Shaping a nanobody against a mycobacterial azoreductase

The surface this nanobody covers on the NAD(P)H azoreductase of Mycolicibacterium smegmatis consists mainly of two helical stretches and their neighboring loops. Both helices offer acidic side chains, and one also has small glycines that leave its backbone accessible. Every structure and outcome here is a computer prediction, untested by experiment.

Target sequence: MESALQWVSLRPSAFVSNFLGMWAPQLQAGDVVAGPYATASMAPIAEHDIAAVAAHALLTDDLVGQKVPLTGPQALTNADLVDIIGGVLGRPLRYQEIPAVAVRQRFIALGFPAAFADAYIQLLAATVDKPALVTHDVEKILGRPATTFAEAVSTHRDLFAKH

Starting nanobody: EVQLVESGGGLVQAGGSLRLSCAASGFTFSDSGYYWYRQAPGKEREWVAAIIRGDIISYADSVKGRFTISRDNSKNTVYLQMNSLKPEDTAVYYCNVRIRLSDGGTEAYWGQGTQVTVSS

Structure prediction before any mutation:
């Protein structure tokens, strides 16, 4: 006797933890984050919200056969993200946009292939001045608000402390 | 000139309520990020609540479910409704605005603070 597999496809956006990890060293050293395209937009999702939806999907049948796009609750630019970190920490932080050429050179200096740097820059360029897609599936599935970027930052305050 | 003026602080017994106001002037109110902080005696200033672009609201864990941040664009005012107050909520409460500059940077402005005292 054979049974068909039941499946759910969870499609999360960029993880909050990636931004916190990427920027922590710069914010430990000073009040400026340098990077590409200040107005590139995303809707970062907290990892524990992804985990909670995954647990729900494993314990119920209501998502079977669905492709579930999961985002955080807010479309935010790179400038917005750094600004929110500053607001939660009470620091005068800013995002300094630098030219794509300079961003490419920084990636290469850090050991990334040039093709990777080019793909990353092209991806961000495509999101400039276009608000990221925000879905509400986290809230709908869990019956609670999705974790905001500010809330995630507040639980990791020590990560940004200057040394 | 950017100004933030907090009001509504005072003395209240534990379990009581207060509503703080932060009146804003000298800038375009609608696109700014607004934050409440507090500083208890002998402690570092801590973040309490935020209402930011798109009216996304966030709270520190210590006040979630008890405090509500809101704004009224017609009055250029941000509010903090504080319910179920506890002695550990005793602090000077500060309003803060973060204003986006044309170069993509941000400037932060602070109010003078309003004292909240919760007696046990």
């Amino acid at each position: 006797m054979e049974s068909a597999l039941q499946w759910v496809s969870l499609r999360p956006s960029a993880f909050v933890s990636n931004f916190l990890g990427m920027w922590a060293p710069q914010l430990q050293a000073g009040d400026v984050v340098a990077g590409p395209y200040a107005t590139a937009s995303m809707a970062p999702i907290a990892e524990h919200d992804i985990a909670a939806v995954a647990a729900h999907a494993l314990l119920t049948d209501d998502l079977v056969g669905q492709k579930v796009p999961l985002t955080g609750p807010q479309a935010l630019t790179n400038a917005d993200l750094v600004d929110i970190i500053g607001g939660v920490l009470g620091r005068p932080l800013r995002y300094q946009e630098i030219p794509a050429v300079a961003v490419r050179q920084r990636f290469i200096a850090l050991g990334f292939p040039a093709a990777f740097a080019d793909a990353y820059i092209q991806l961000l360029a495509a999101t400039v001045d276009k608000p990221a897609l925000v879905t509400h599936d986290v809230e709908k599935i869990l019956g609670r608000p999705a974790t905001t970027f500010a809330e995630a930052v507040s639980t990791h305050r020590d990560l940004f402390a200057k040394h | 000139e950017v100004q933030l003026v907090e009001s509504g602080g005072g003395l209240v017994q534990a379990g009581g309520s207060l509503r703080l106001s932060c009146a804003a002037s000298g800038f375009t109110f609608s696109d700014s990020g607004y934050y409440w902080y507090r500083q208890a005696p002998g402690k570092e200033r801590e973040w309490v609540a935020a209402i930011i672009r798109g009216d996304i609201i966030s709270y520190a864990d210590s006040v979630k479910g008890r405090f509500t941040i809101s704004r009224d664009n017609s009055k250029n005012t941000v509010y903090l409704q504080m319910n179920s107050l506890k002695p550990e909520d005793t602090a000077v409460y500060y309003c803060n605005v973060r204003i986006r500059l044309s170069d993509g940077g941000t400037e932060a402005y602070w109010g003078q603070g309003t004292q909240v005292t919760v007696s046990s």

Residues are numbered sequentially along each chain, not by an antibody scheme. Each design is made from the best one so far, called the parent, and swaps are always in the nanobody.

The first design makes G104H in CDR3, where the glycine only grazes target Y95. This form is predicted to perform better than the parent and takes its place. The histidine rests against target A38, probably adding contact surface that glycine cannot supply.

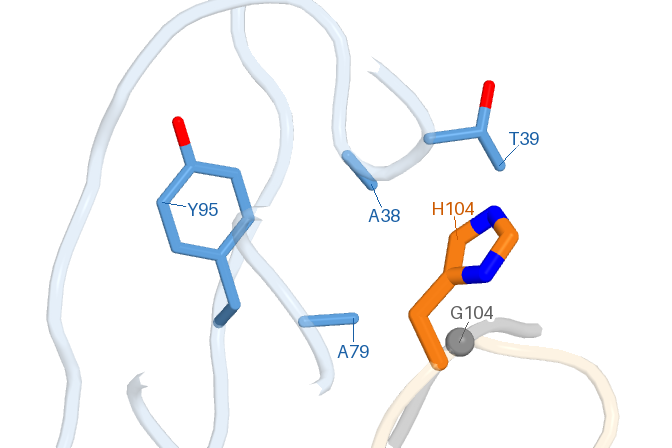
G104H with target A38, T39, A79 and Y95, showing the old side chain in gray, the new one in orange and target residues in blue. Dashes in these pictures mark polar contacts in a single prediction; the description keeps to bonds found in a majority of the models.

The next swap is I52Q in CDR2, whose isoleucine lies against target I84. The predicted effect on binding is unfavorable. Glutamine still reaches I84, but neighboring nanobody R53 loses its salt bridge to target D80. A polar amide is probably a poor partner for this hydrophobic spot.

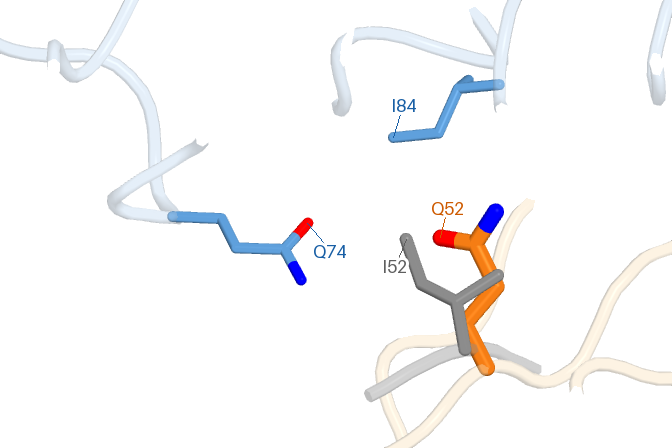
I52Q with target Q74 and I84.

R98F replaces a CDR3 arginine that forms a salt bridge with target D83, hydrogen bonds to the backbone of D83 and R91, and lies across G86 and G87. Predicted affinity declines from the parent's. The ring covers the glycines and target G90, R91 and P92, but the pose shifts, and nanobody R100 loses its salt bridge to D80. The added packing apparently cannot replace arginine's charge and hydrogen bonds.

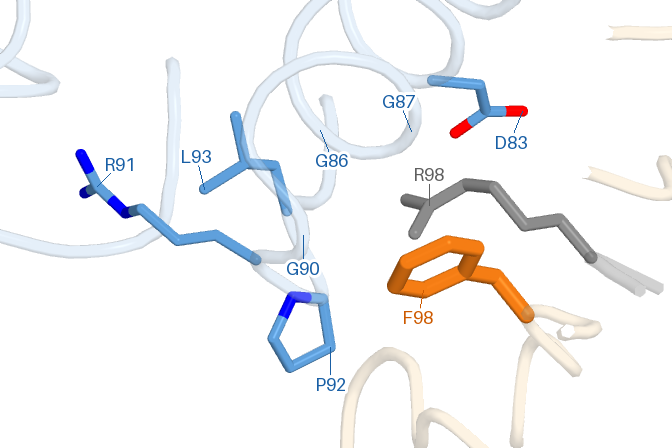
R98F with target D83, G86, G87 and G90 through L93.

S58N changes a CDR2 serine that hydrogen bonds to target T148 and touches E151. Relative to the parent, it greatly weakens the modelled association. Asparagine bonds to both Q74 and T148 and touches A150, yet nanobody Y59 loses its backbone hydrogen bond to E151, W47 leaves target S154, and R98 loses its salt bridge. The larger side chain seems to gain local contacts by unsettling the wider interface.

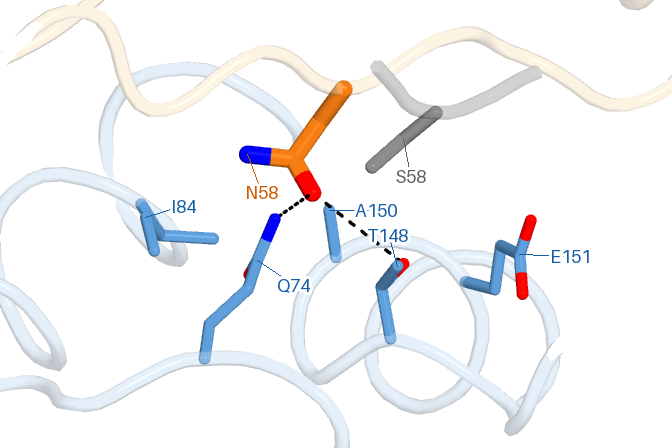
S58N with target Q74, I84, T148, A150 and E151.

R98F now comes paired with D103N, also in CDR3. The arginine holds target D83, while the aspartate barely reaches Y95. This binder is expected to engage the target less tightly than the parent. F98 sits much as it did alone, and N103 makes no lasting contact, so the second swap does not appear to make up for the missing arginine.

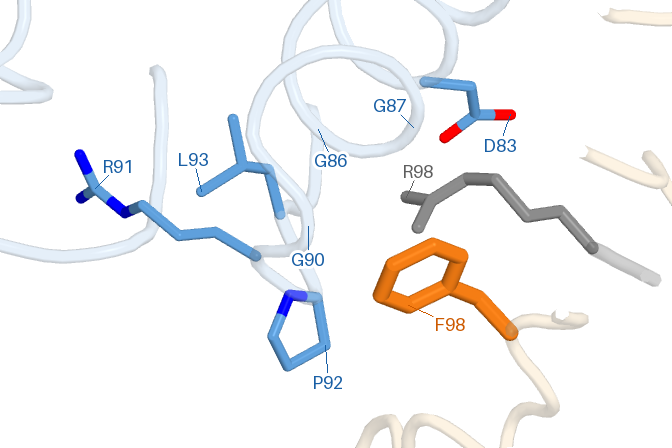
R98F, from the design with D103N, beside target D83, G86, G87 and G90 through L93.

Another design combines D103N with T106S, changing the aspartate near target Y95 and a CDR3 threonine that touches and hydrogen bonds to D83. It is predicted to bind better and becomes the parent, with G104H retained. Serine keeps the hydrogen bond, N103 brushes target R94 and Y95, and nanobody H104 now settles against Y95. Removing a negative charge near an acidic surface may help, as may losing a methyl group, but neither swap is tested alone.

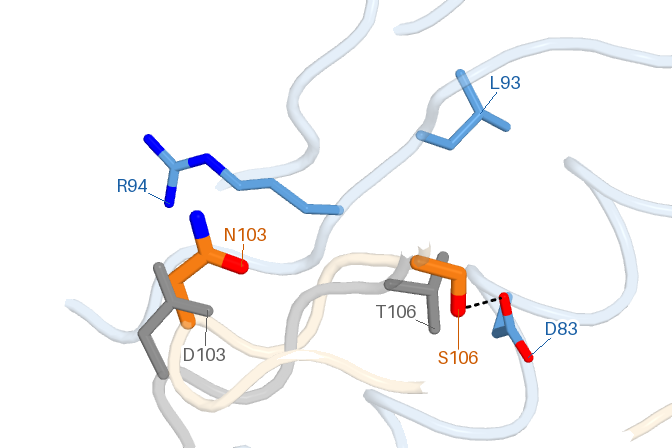
T106S and D103N with target D83, L93 and R94.

G33N adds a side chain in CDR1, where glycine has no steady contact with the target. In the model this form performs on a par with the parent, and it is not kept. Asparagine hydrogen bonds to target D83, which may gain little from another partner when CDR3 already engages it.

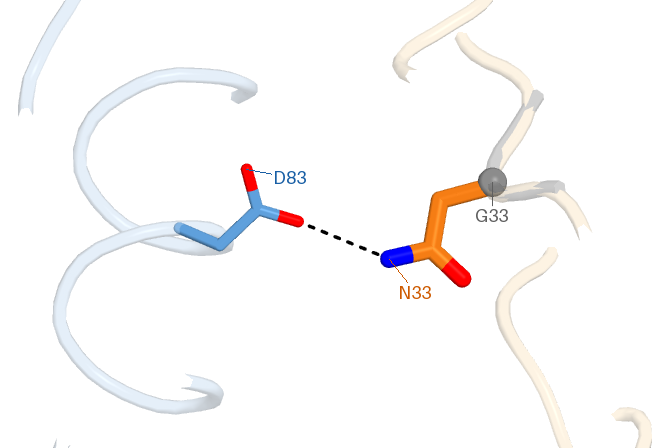
G33N with target D83.

S106G removes the hydroxyl that bonds to target D83. The computed effect on binding is strongly unfavorable. Glycine scarcely meets D83, and nanobody H104 comes away from Y95. The serine probably both grips the target and steadies the loop.

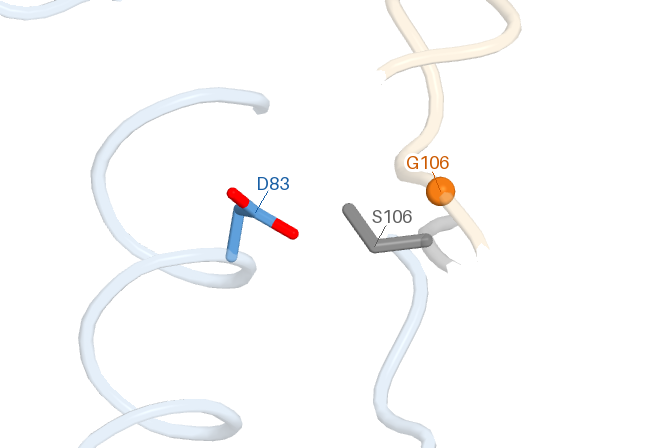
S106G with target D83.

I52P puts proline in place of the isoleucine resting on target I84. Predicted affinity falls below the parent's. Proline holds no steady target contact, which suggests that being nonpolar is not enough: the side chain must also reach I84. Its rigid backbone may be a further cost.

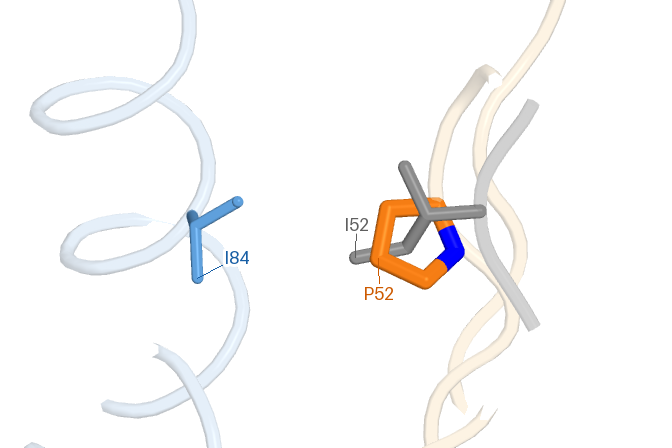
I52P with target I84.

S106D exchanges the serine bonded to target D83 for aspartate. Relative to the parent, the predicted association is much weaker. The swap brings like charges together, and the contacts of nanobody H104 with Y95 and of S58 with E151 are lost. Repulsion likely adds to the loss of the hydroxyl, whose absence was costly with glycine too.

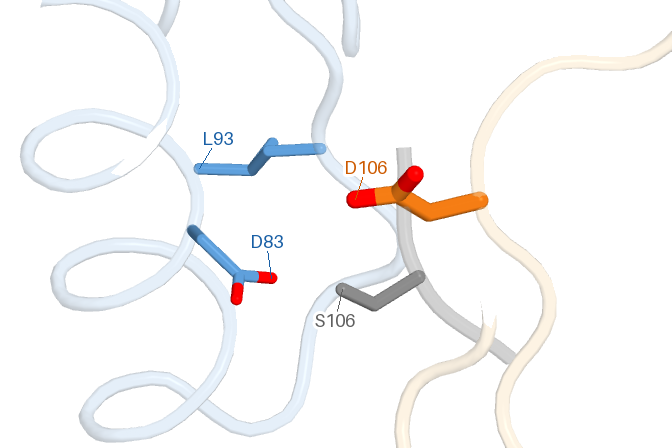
S106D with target D83 and L93.

R98H replaces the arginine that pairs with target D83, covers G86 and G87, and bonds to the R91 backbone. The binder bearing it is predicted to hold less tightly than the parent. Histidine hydrogen bonds to D83 and touches G86, but lacks the salt bridge and the link to R91. As with phenylalanine, the likely shortfall is in reach and positive charge.

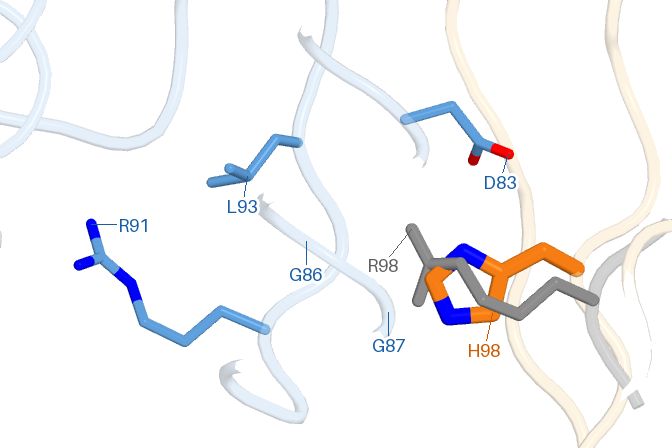
R98H with target D83, G86, G87, R91 and L93.

Y35V and S58N together change a CDR1 tyrosine lying on target G87 and the serine that meets T148 and E151. This design is predicted to bind far worse than the parent. The model finds no reliable placement for it, so its contacts cannot be interpreted. S58N alone was already costly, leaving the valine's share unknown.

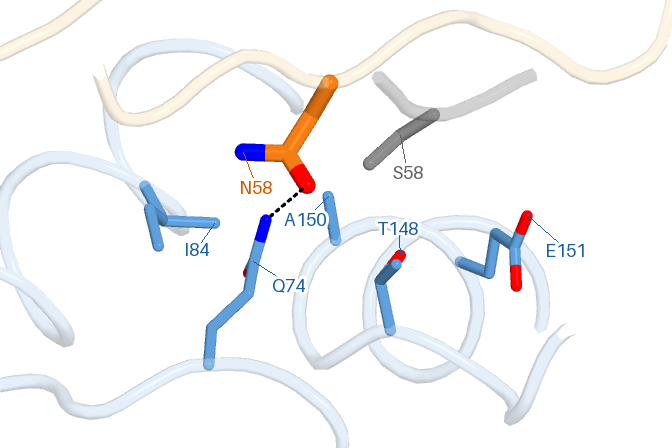
S58N, from the design with Y35V, beside target Q74, I84, T148, A150 and E151.

I52L and R100K alter the isoleucine on target I84 and a CDR3 arginine that forms salt bridges with D80 and D83. The computed performance is about equal to the parent's, and the parent stays. Leucine still lies against I84, while lysine pairs with D80 only. Preserving hydrophobic reach and positive charge seems sufficient, although opposing effects could cancel.

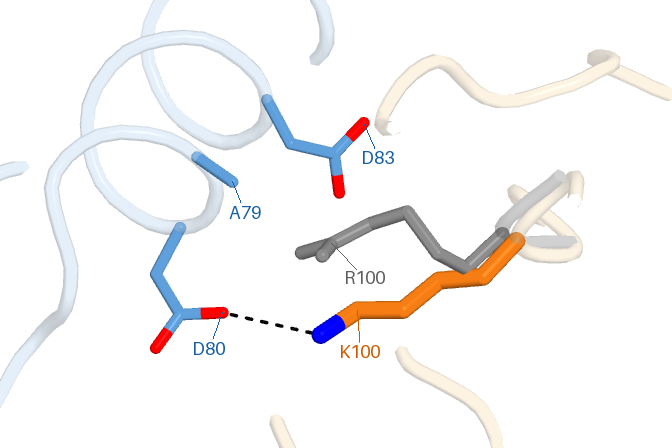
R100K, from the design with I52L, beside target A79, D80 and D83.

Y35F and Y59M change the tyrosine on target G87 and a CDR2 tyrosine whose backbone bonds to E151. The predicted effect on binding is unfavorable. Phenylalanine stays on G87, but methionine only skims E151, and nanobody H104 loses Y95. These losses may outweigh a new bond from nanobody R98 to the target L93 backbone, though neither swap can be singled out.

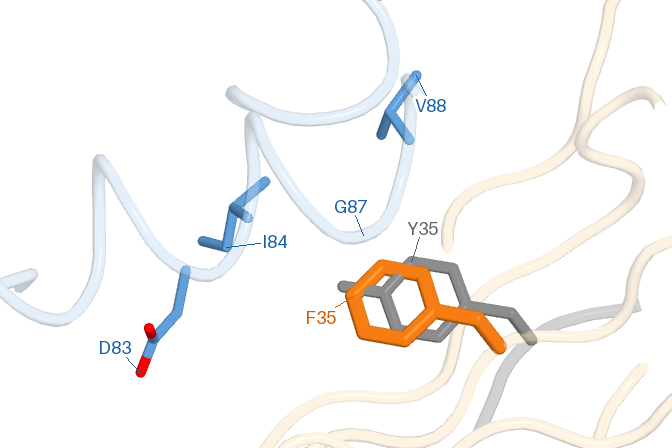
Y35F, from the design with Y59M, beside target D83, I84, G87 and V88.

I57A trims a CDR2 isoleucine that makes only glancing contact with target T148 and E151. Predicted affinity improves on the parent's, and the swap is kept. Alanine is just as peripheral, and nanobody Y37 stops packing against target G90, so the contacts do not explain the gain.

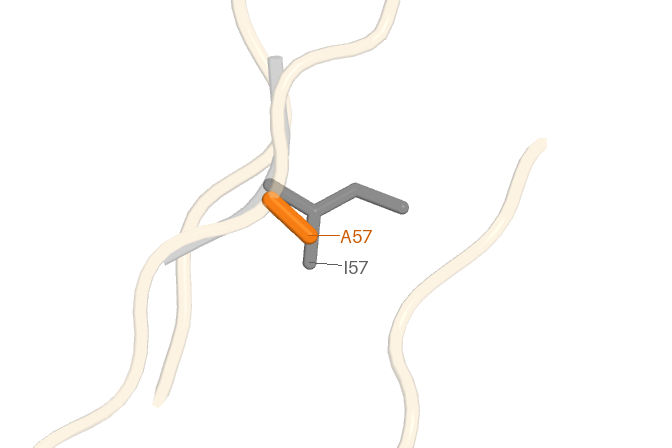
I57A, with no target residue close enough to be drawn.

The best design carries I57A, D103N, G104H and T106S. Its interface is modelled with confidence, and it is predicted to bind far better than the starting nanobody.

Final sequence: EVQLVESGGGLVQAGGSLRLSCAASGFTFSDSGYYWYRQAPGKEREWVAAIIRGDIASYADSVKGRFTISRDNSKNTVYLQMNSLKPEDTAVYYCNVRIRLSNHGSEAYWGQGTQVTVSS

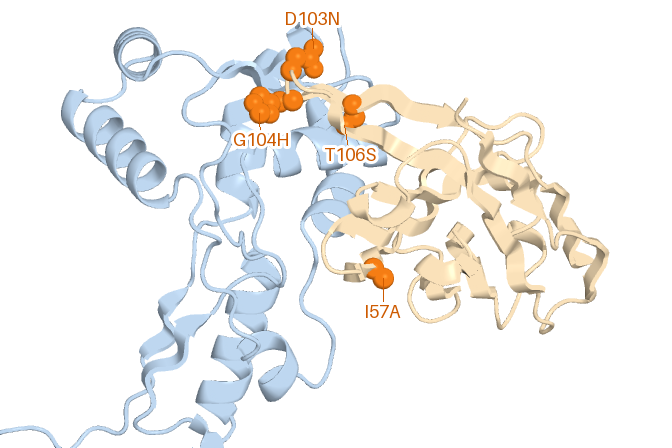
The final complex, with the target in pale blue, the nanobody in pale orange and side chains that differ from the start as orange spheres.

Against this target, the predictions favor positive charge and hydrogen bond donors around D80 and D83. That means arginine at nanobody position 98, a small hydroxyl side chain at 106, and arginines at 53 and 100, with lysine at 100 tolerated alongside I52L. They also favor isoleucine or leucine at 52 against target I84, serine at 58 against T148 and E151, histidine at 104 against A38, A79 and Y95, and alanine over isoleucine at 57.

The framework completes the modelled interface, with Y37 bonded to the target G87 backbone, W47 on V88 and the second helix, and K64 paired with E151, though none of these is varied. The predictions argue against glycine or aspartate at 106, phenylalanine or histidine at 98, glutamine or proline at 52, and asparagine at 58. The tyrosines at 35 and 59 are best left in place, on the weaker evidence of paired swaps.